The target is a DUF4145 domain-containing protein from Bacillaceae: MVTILTCPHCGNKTPMNLLNRYEKETFVPLGFGDDQAQYNDIFEVFECPVCNDFQLYHTHWNTEEAYFEDYDIYEDGQVLFPLSEKVNSFRLPKSVKSAYESALRVRKIDDVICLISLRRTLEMVCKDKGAVKGQLHQKLNQLQQQNILPPLMGDISKVIKDFGNMAAHGDQVDIDSYIVDAMFRLTNKILEYVYILPGEMNEARFIFEMKTAKTSSSEDSPPNMNTQQKKE

The starting design is a 75-residue minibinder: GPLTERQIYKELAYFLERHPEFTDAEVARLVMLFMKHYQVDGFPPSSPEFRRAYERLLRAALSARRYYRELAARR

Folding the sequences together gives this model.
Amino acid sequence: MVTILTCPHCGNKTPMNLLNRYEKETFVPLGFGDDQAQYNDIFEVFECPVCNDFQLYHTHWNTEEAYFEDYDIYEDGQVLFPLSEKVNSFRLPKSVKSAYESALRVRKIDDVICLISLRRTLEMVCKDKGAVKGQLHQKLNQLQQQNILPPLMGDISKVIKDFGNMAAHGDQVDIDSYIVDAMFRLTNKILEYVYILPGEMNEARFIFEMKTAKTSSSEDSPPNMNTQQKKE
Amino acid sequence: GPLTERQIYKELAYFLERHPEFTDAEVARLVMLFMKHYQVDGFPPSSPEFRRAYERLLRAALSARRYYRELAARR
Repeated sequence: MVTILTCPHCGNKTPMNLLNRYEKETFVPLGFGDDQAQYNDIFEVFECPVCNDFQLYHTHWNTEEAYFEDYDIYEDGQVLFPLSEKVNSFRLPKSVKSAYESALRVRKIDDVICLISLRRTLEMVCKDKGAVKGQLHQKLNQLQQQNILPPLMGDISKVIKDFGNMAAHGDQVDIDSYIVDAMFRLTNKILEYVYILPGEMNEARFIFEMKTAKTSSSEDSPPNMNTQQKKE
Repeated sequence: GPLTERQIYKELAYFLERHPEFTDAEVARLVMLFMKHYQVDGFPPSSPEFRRAYERLLRAALSARRYYRELAARR
């Protein structure tokens, strides 16, 4: 089987050399009867044919998840080694995840294209959160005023705006890897704040609700957060 | 915005990995809580689509909890 991955070391998207594969199979009963669910965790050591370095890659599938209409086991694979600063989360919306992964793919190839892809990632965040009018910096300011972004995030929007303006006018931009790394770290913190952290904080709230809940009319009431005021 | 069934499954699995002690009744309540909180595919709670999503998510969540109990028992 040919597995095409982006090398986490050199950034090339290429068929990888499979060096070792371990598949852990687990079967669990579903209840009475003969029905069982199957859970497979696949660990693969790949060598990049371009740079000859290695990655440990993990995929998961199970028979119960496969019934969902939007099921795609290949989108859920992840690099376990080498460690990276990238945000790893199923919580990113598809459009945000796609733009972010595009930035990751070009990170070691072209700094300017990488920054453009990071700008697109922020555009997708703004769109997902309902800020659809104006320039990117205006959309980010709107989200800050709505407490969707903290005030620190305004500085990243200014850098990305200035870069976009220079590219639109055909100016050459002297960008080094330090700027790209800083922009990635800031983008990662935006993604964590907007998508990851709210989900993690919800765990404590759900445990508390489960341990103190009564079956009451509150379970039948719409949330205070309707579709116009969504939050993660 | 509203999450898909698969996205809600991933939230449930993430939660149940850390809480394999939940009983079947607690898992059923958790699934309903998650579906309402995350507004599964935007389906109204009274709709047949919501009910079918609940049945699929409950089956998958109970299975995931049993899987995580088995992993914990190997420790």

The binder lays three helices across the site. Helix 1 runs from the target's F68 and acidic E65 and D70 past F90 and R91 to E203. Helix 2 covers the target helix bearing N202, F206 and M210, while helix 3 meets F68 and the strand residues T26, V28, Y39 and D41. Every structure and outcome here is computed, not measured in a lab. Each design is compared with the parent sequence, meaning the best one so far.

Does R59K make this a better binder?

Result: No, it is predicted to be no different, so the parent sequence stays. On helix 3, lysine preserves arginine's salt bridge to target E64 and also touches target L30. Either positive side chain seems to serve.

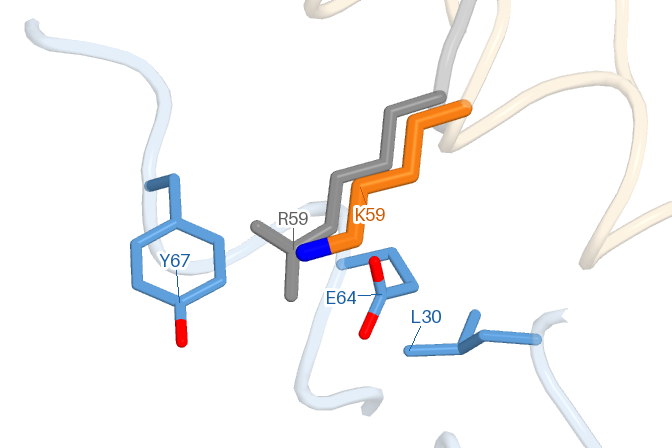
R59K, with the old side chain in gray, the new one in orange and target L30, E64 and Y67 in blue. Here and below, any dashes link polar atoms that lie close in one sampled model; only those that persist from model to model count as bonds in the text.

If we introduce K10E and L33K, should we expect the binder to improve?

Result: No, expect no meaningful change, and neither is kept. On helix 1, position 10 gives up salt bridges to target E65 and D76 and puts a negative charge near E65, while still touching target F90. On helix 2, a leucine that only grazes target E209 becomes a lysine pairing with E209 and D220. The effects may cancel, or both may be small.

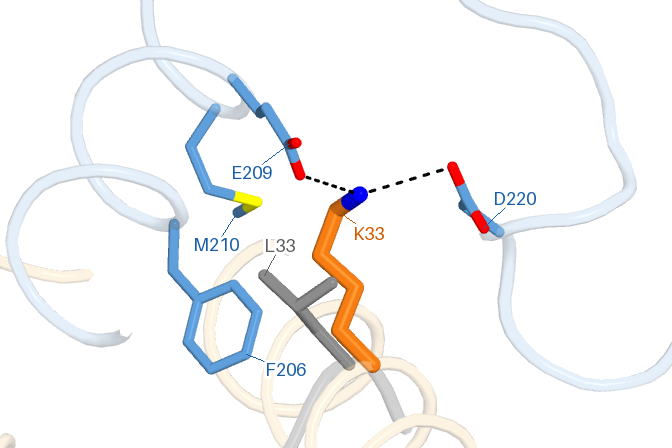
L33K beside target F206, E209, M210 and D220.

Is Y9N harmful or helpful?

Result: Neither, by prediction, so tyrosine stays. This helix 1 residue hydrogen-bonds to target N62 and lies against E65 and F68. The smaller asparagine retains only F68, which suggests the other contacts are dispensable here.

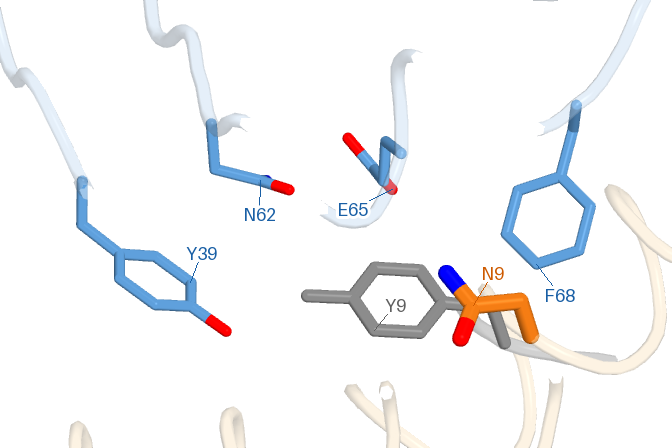
Y9N among target Y39, N62, E65 and F68.

With R29Y, does the binder become less sticky toward the target?

Result: No, it is modelled as about equally sticky, and the mutation is set aside. Both side chains reach from helix 2 to target M210. The ring also meets target A213, but binder H19 loses its contact with target I207.

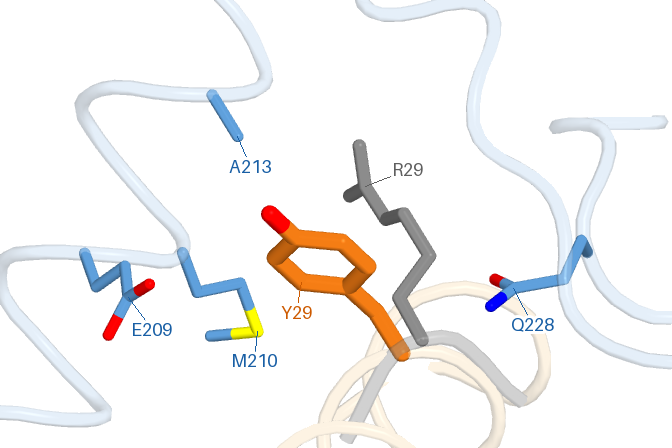
R29Y near target E209, M210 and A213.

What would you expect if Y9A and K10I were applied together?

Result: Expect weaker binding, so both are dropped. The parent's Y9 hydrogen-bonds to target N62 and its K10 pairs with target E65 and D76, which alanine and isoleucine side chains cannot do. This design cannot be placed reliably on the target, so its contacts are unknown, and neither mutation can be blamed alone.

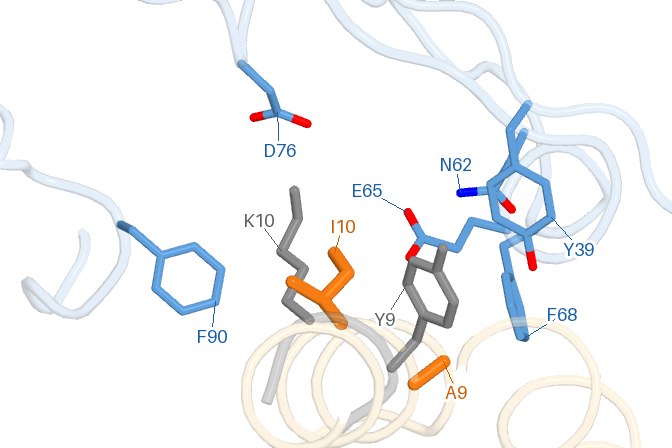
Y9A and K10I with target N62, E65, F68, D76 and F90.

Does K36R make the binder better?

Result: No, the prediction is about the same, and lysine remains. K36 on helix 2 has no lasting target partner, and arginine merely brushes target Q228 and K230. This position probably contributes little to the interface.

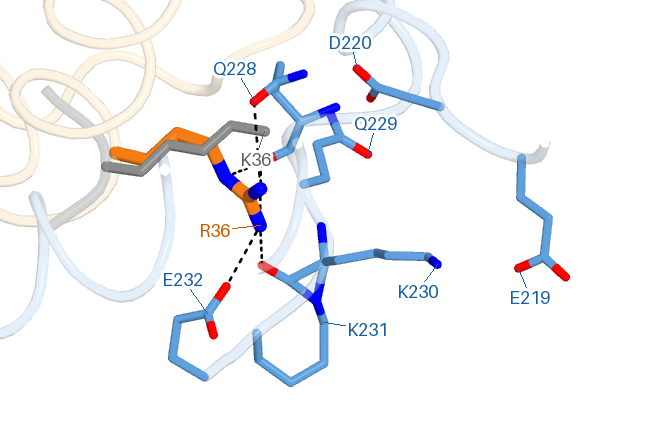
K36R near target D220, Q228 and K230.

If we introduce E5Q and R66N, should we expect an improvement?

Result: Yes, improvement is expected, and this becomes the parent sequence. On helix 1, glutamine keeps the contact with target F68 while removing a negative charge near an acidic patch. On helix 3, asparagine still rests against target V28 but hydrogen-bonds to the backbone of target P29 instead of L30. Binder R6 gains contacts with target E65 and D70, and binder R56 with F68. Less repulsion or a neater backbone fit could explain the gain, but neither mutation is tested alone.

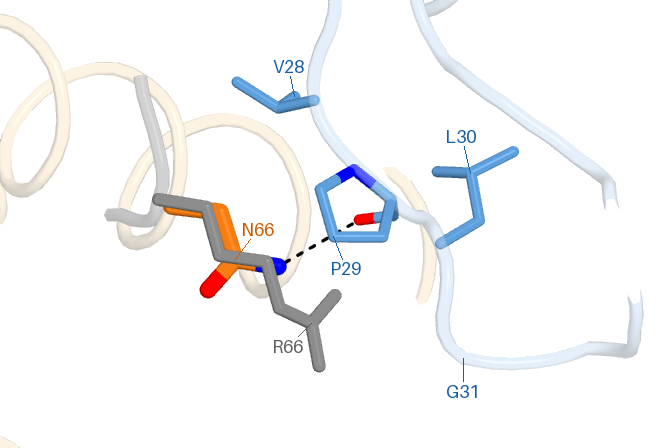
R66N alongside target V28, P29, L30 and G31.

Is A25E harmful or helpful?

Result: Apparently neither in the prediction, so it is not carried forward. Neither alanine nor glutamate engages the target consistently from this helix 2 position.

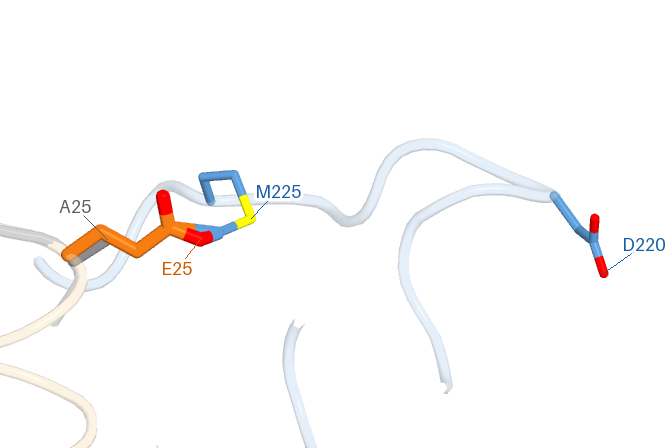
A25E with target D220 and M225.

With H37L and A60L, does the binder become less sticky?

Result: Yes, it is predicted to be far less sticky, and both are discarded. On helix 2, leucine still touches target N202 but loses histidine's hydrogen bond to it and the contact with target F206. On helix 3, the bulkier L60 meets target E64 as well as F68, while hydrogen bonds from binder T4 to target D70 and binder Y9 to target N62 disappear. Lost polar bonding, crowding near F68, or both may be responsible.

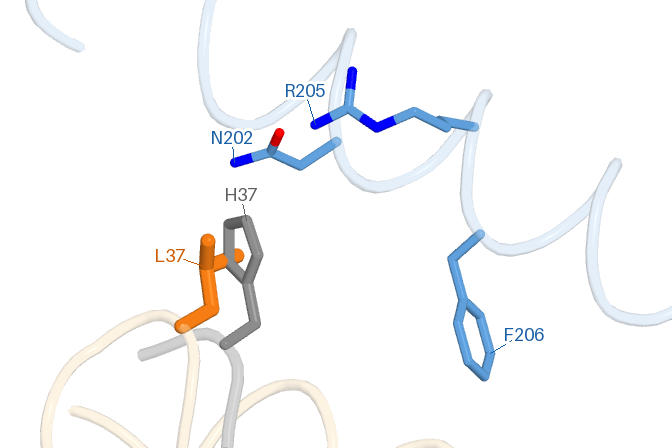
H37L beside target N202, R205 and F206.

What would you expect if F15A were applied to the binder?

Result: Expect stronger binding, and F15A joins the parent sequence. Phenylalanine on helix 1 contacts target E203 and I207, whereas alanine reaches only E203. However, binder F22 now settles against target I207 and K211, and binder E26 forms a salt bridge with K211. Removing the ring plausibly lets its neighbors fit the target helix more closely.

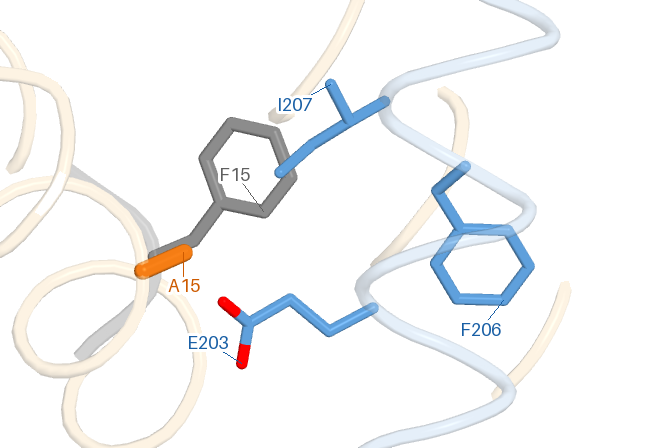
F15A facing target E203, F206 and I207.

Do E26K and E55D make this a better binder?

Result: No, a worse one is predicted, so neither is kept. Reversing the charge at position 26 on helix 2 removes the salt bridge to target K211 and leaves only a glancing contact with M210. Binder F22 also loses K211. On helix 3, E55 scarcely reaches target Q228 and aspartate finds no regular partner, so E26K is the likelier cause, though it is not isolated.

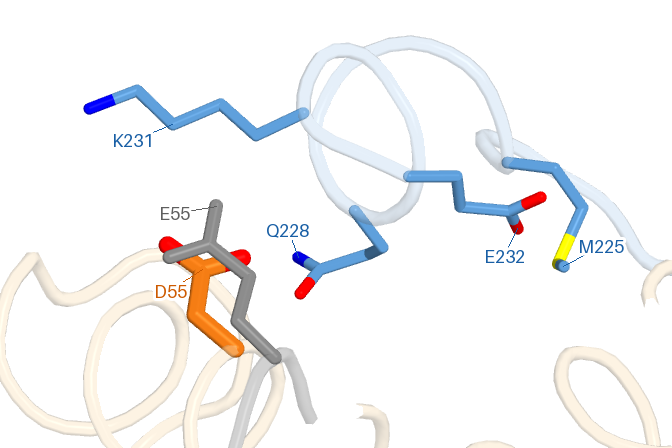
E55D near target M225, Q228, K231 and E232.

If we introduce K10Q, should we expect the binder to improve?

Result: Yes, improvement is expected, making this the new parent sequence. Glutamine surrenders lysine's salt bridges to target E65 and D76 but stays against F90, and binder Y14 gains packing with target E200. A positive charge seems unnecessary here, as the design containing K10E also suggests. Helix 1 may sit a little differently, although the contacts do not fully explain the gain.

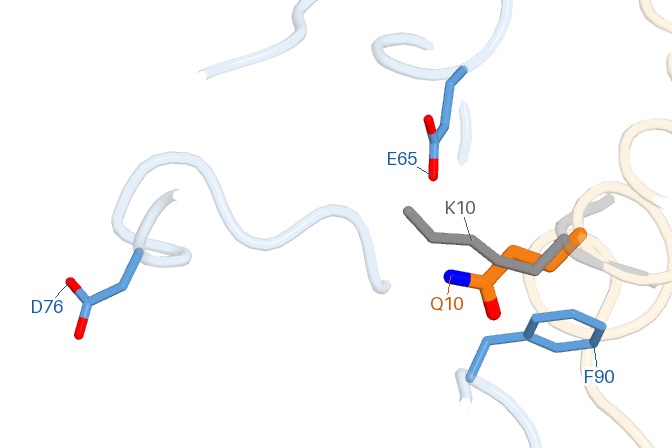
K10Q among target E65, D76 and F90.

Is F50I harmful or helpful?

Result: Harmful, according to the prediction, so phenylalanine stays. Neither residue holds a contact with the target from this helix 3 position, yet binder Y14 loses its packing against target E200 and E203. The effect looks indirect, perhaps through how the binder's own helices fit together.

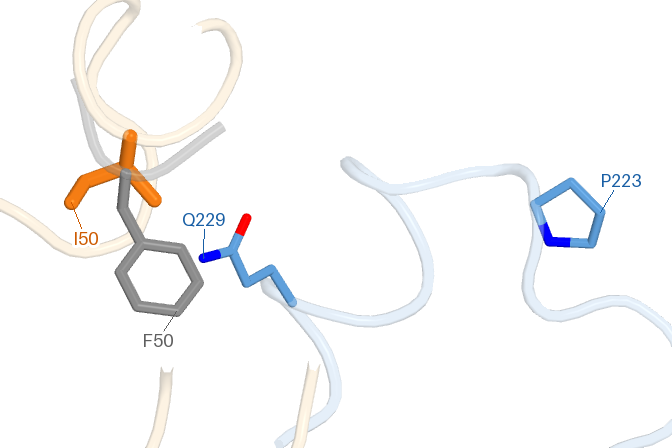
F50I with target P223 and Q229.

With Y67F, does the binder become less sticky toward the target?

Result: Yes, it is modelled as less sticky, and tyrosine is retained. The ring on helix 3 still lies against target T26 and Y39, but without the hydroxyl it loses the hydrogen bond to target D41 and the contact with H60. Binder Y14 again loses packing with target E200 and E203. The hydroxyl probably helps anchor the binder on the target's strands.

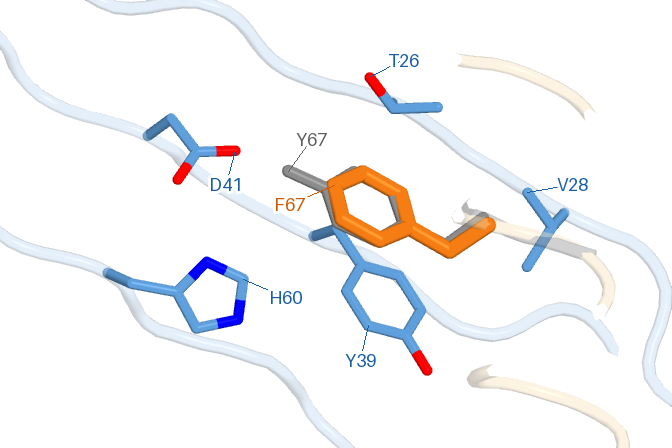
Y67F beside target T26, Y39, D41 and H60.

What would you expect if E11D were applied to the binder?

Result: Expect much weaker binding, so the parent sequence stands. Aspartate on helix 1 keeps the salt bridge to target R91 but, being one carbon shorter, loses glutamate's packing against F90 and R91. Binder Y14 also loses its hold on target E200 and E203. Charge alone appears insufficient without the reach.

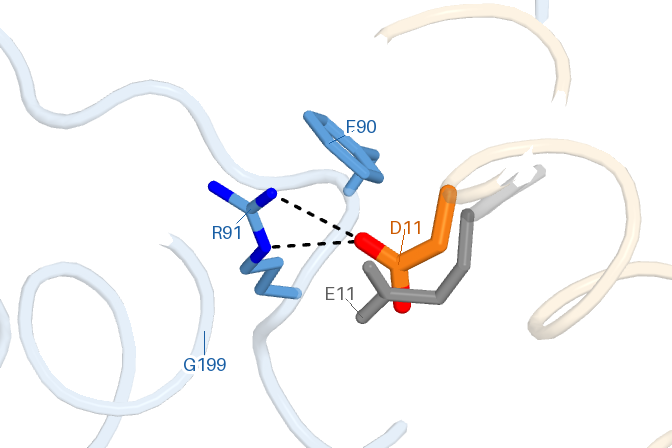
E11D next to target F90, R91 and G199.

Does Y14F make the binder better?

Result: No, it is predicted to be worse and is left out. Phenylalanine on helix 1 preserves the contacts with target F90 and R91, but loses the hydrogen bond to E200 and the packing against E200 and E203. Tyrosine's hydroxyl seems to let one side chain span the target's loop and helix.

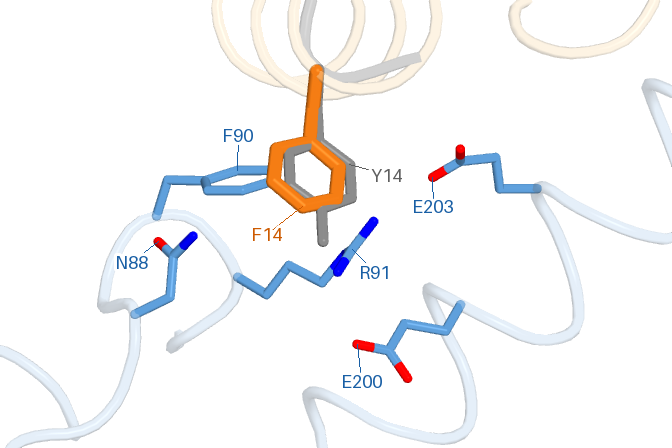
Y14F among target F90, R91, E200 and E203.

If we introduce S63R, should we expect an improvement?

Result: No, expect a large decline, so serine stays. S63 on helix 3 hydrogen-bonds to target Y39 through both side chain and backbone. Arginine trades these bonds for contacts with target L30 and A37 and a salt bridge to E64. Meanwhile, binder A60 loses target F68, and binder N66 loses its bond to target P29. The long side chain probably pries apart a close fit.

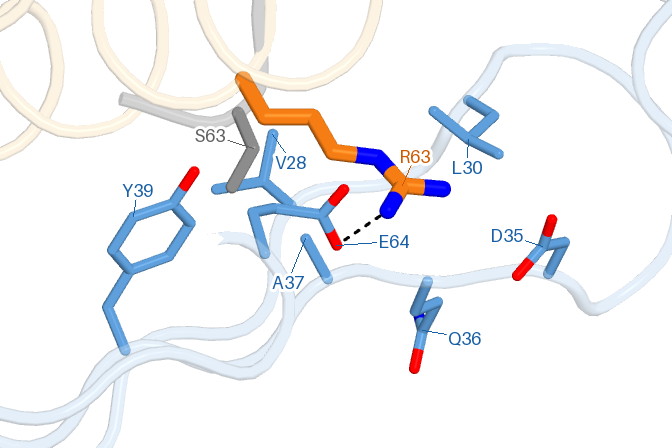
S63R with target L30, A37, Y39 and E64.

The best design overall carries E5Q, K10Q, F15A and R66N. It is predicted to be far better than the start, with a confidently modelled interface.

Its sequence is: GPLTQRQIYQELAYALERHPEFTDAEVARLVMLFMKHYQVDGFPPSSPEFRRAYERLLRAALSARNYYRELAARR

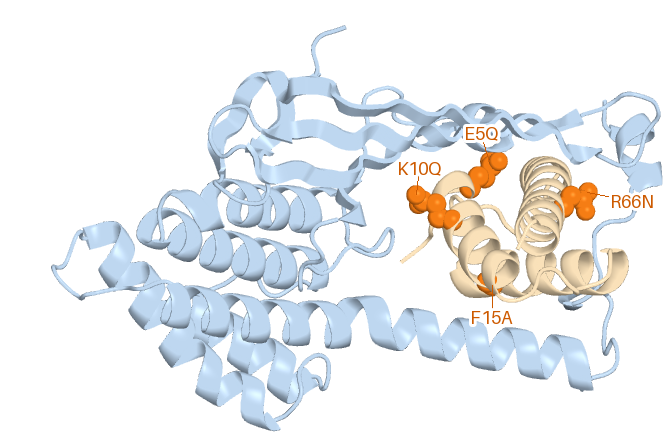
The final complex, with the target in pale blue, the binder in pale orange and the side chains that differ from the start as orange spheres.

For this target, the predictions favor a helix 1 with glutamate at 11, long enough to lie along target F90 and R91, and tyrosine at 14 to reach target E200. They prefer neutral glutamine to lysine at 10 and small alanine to phenylalanine at 15. On helix 3, they favor a compact serine at 63 against target Y39 and a tyrosine at 67 bonding to target D41. Evidence from paired mutations also supports binder Q5 with N66, an acidic residue at 26 facing target K211, a hydrogen-bonding H37 at target N202 and a small A60 beside target F68.

Binder positions 25, 29, 36 and 59 tolerate the substitutions tried, and position 9 accepts asparagine. The predictions argue against shortening binder E11, removing the hydroxyl from Y14 or Y67, putting a bulky arginine at 63, combining Y9A with K10I, or swapping F50 for isoleucine, even though it lies outside the contact surface.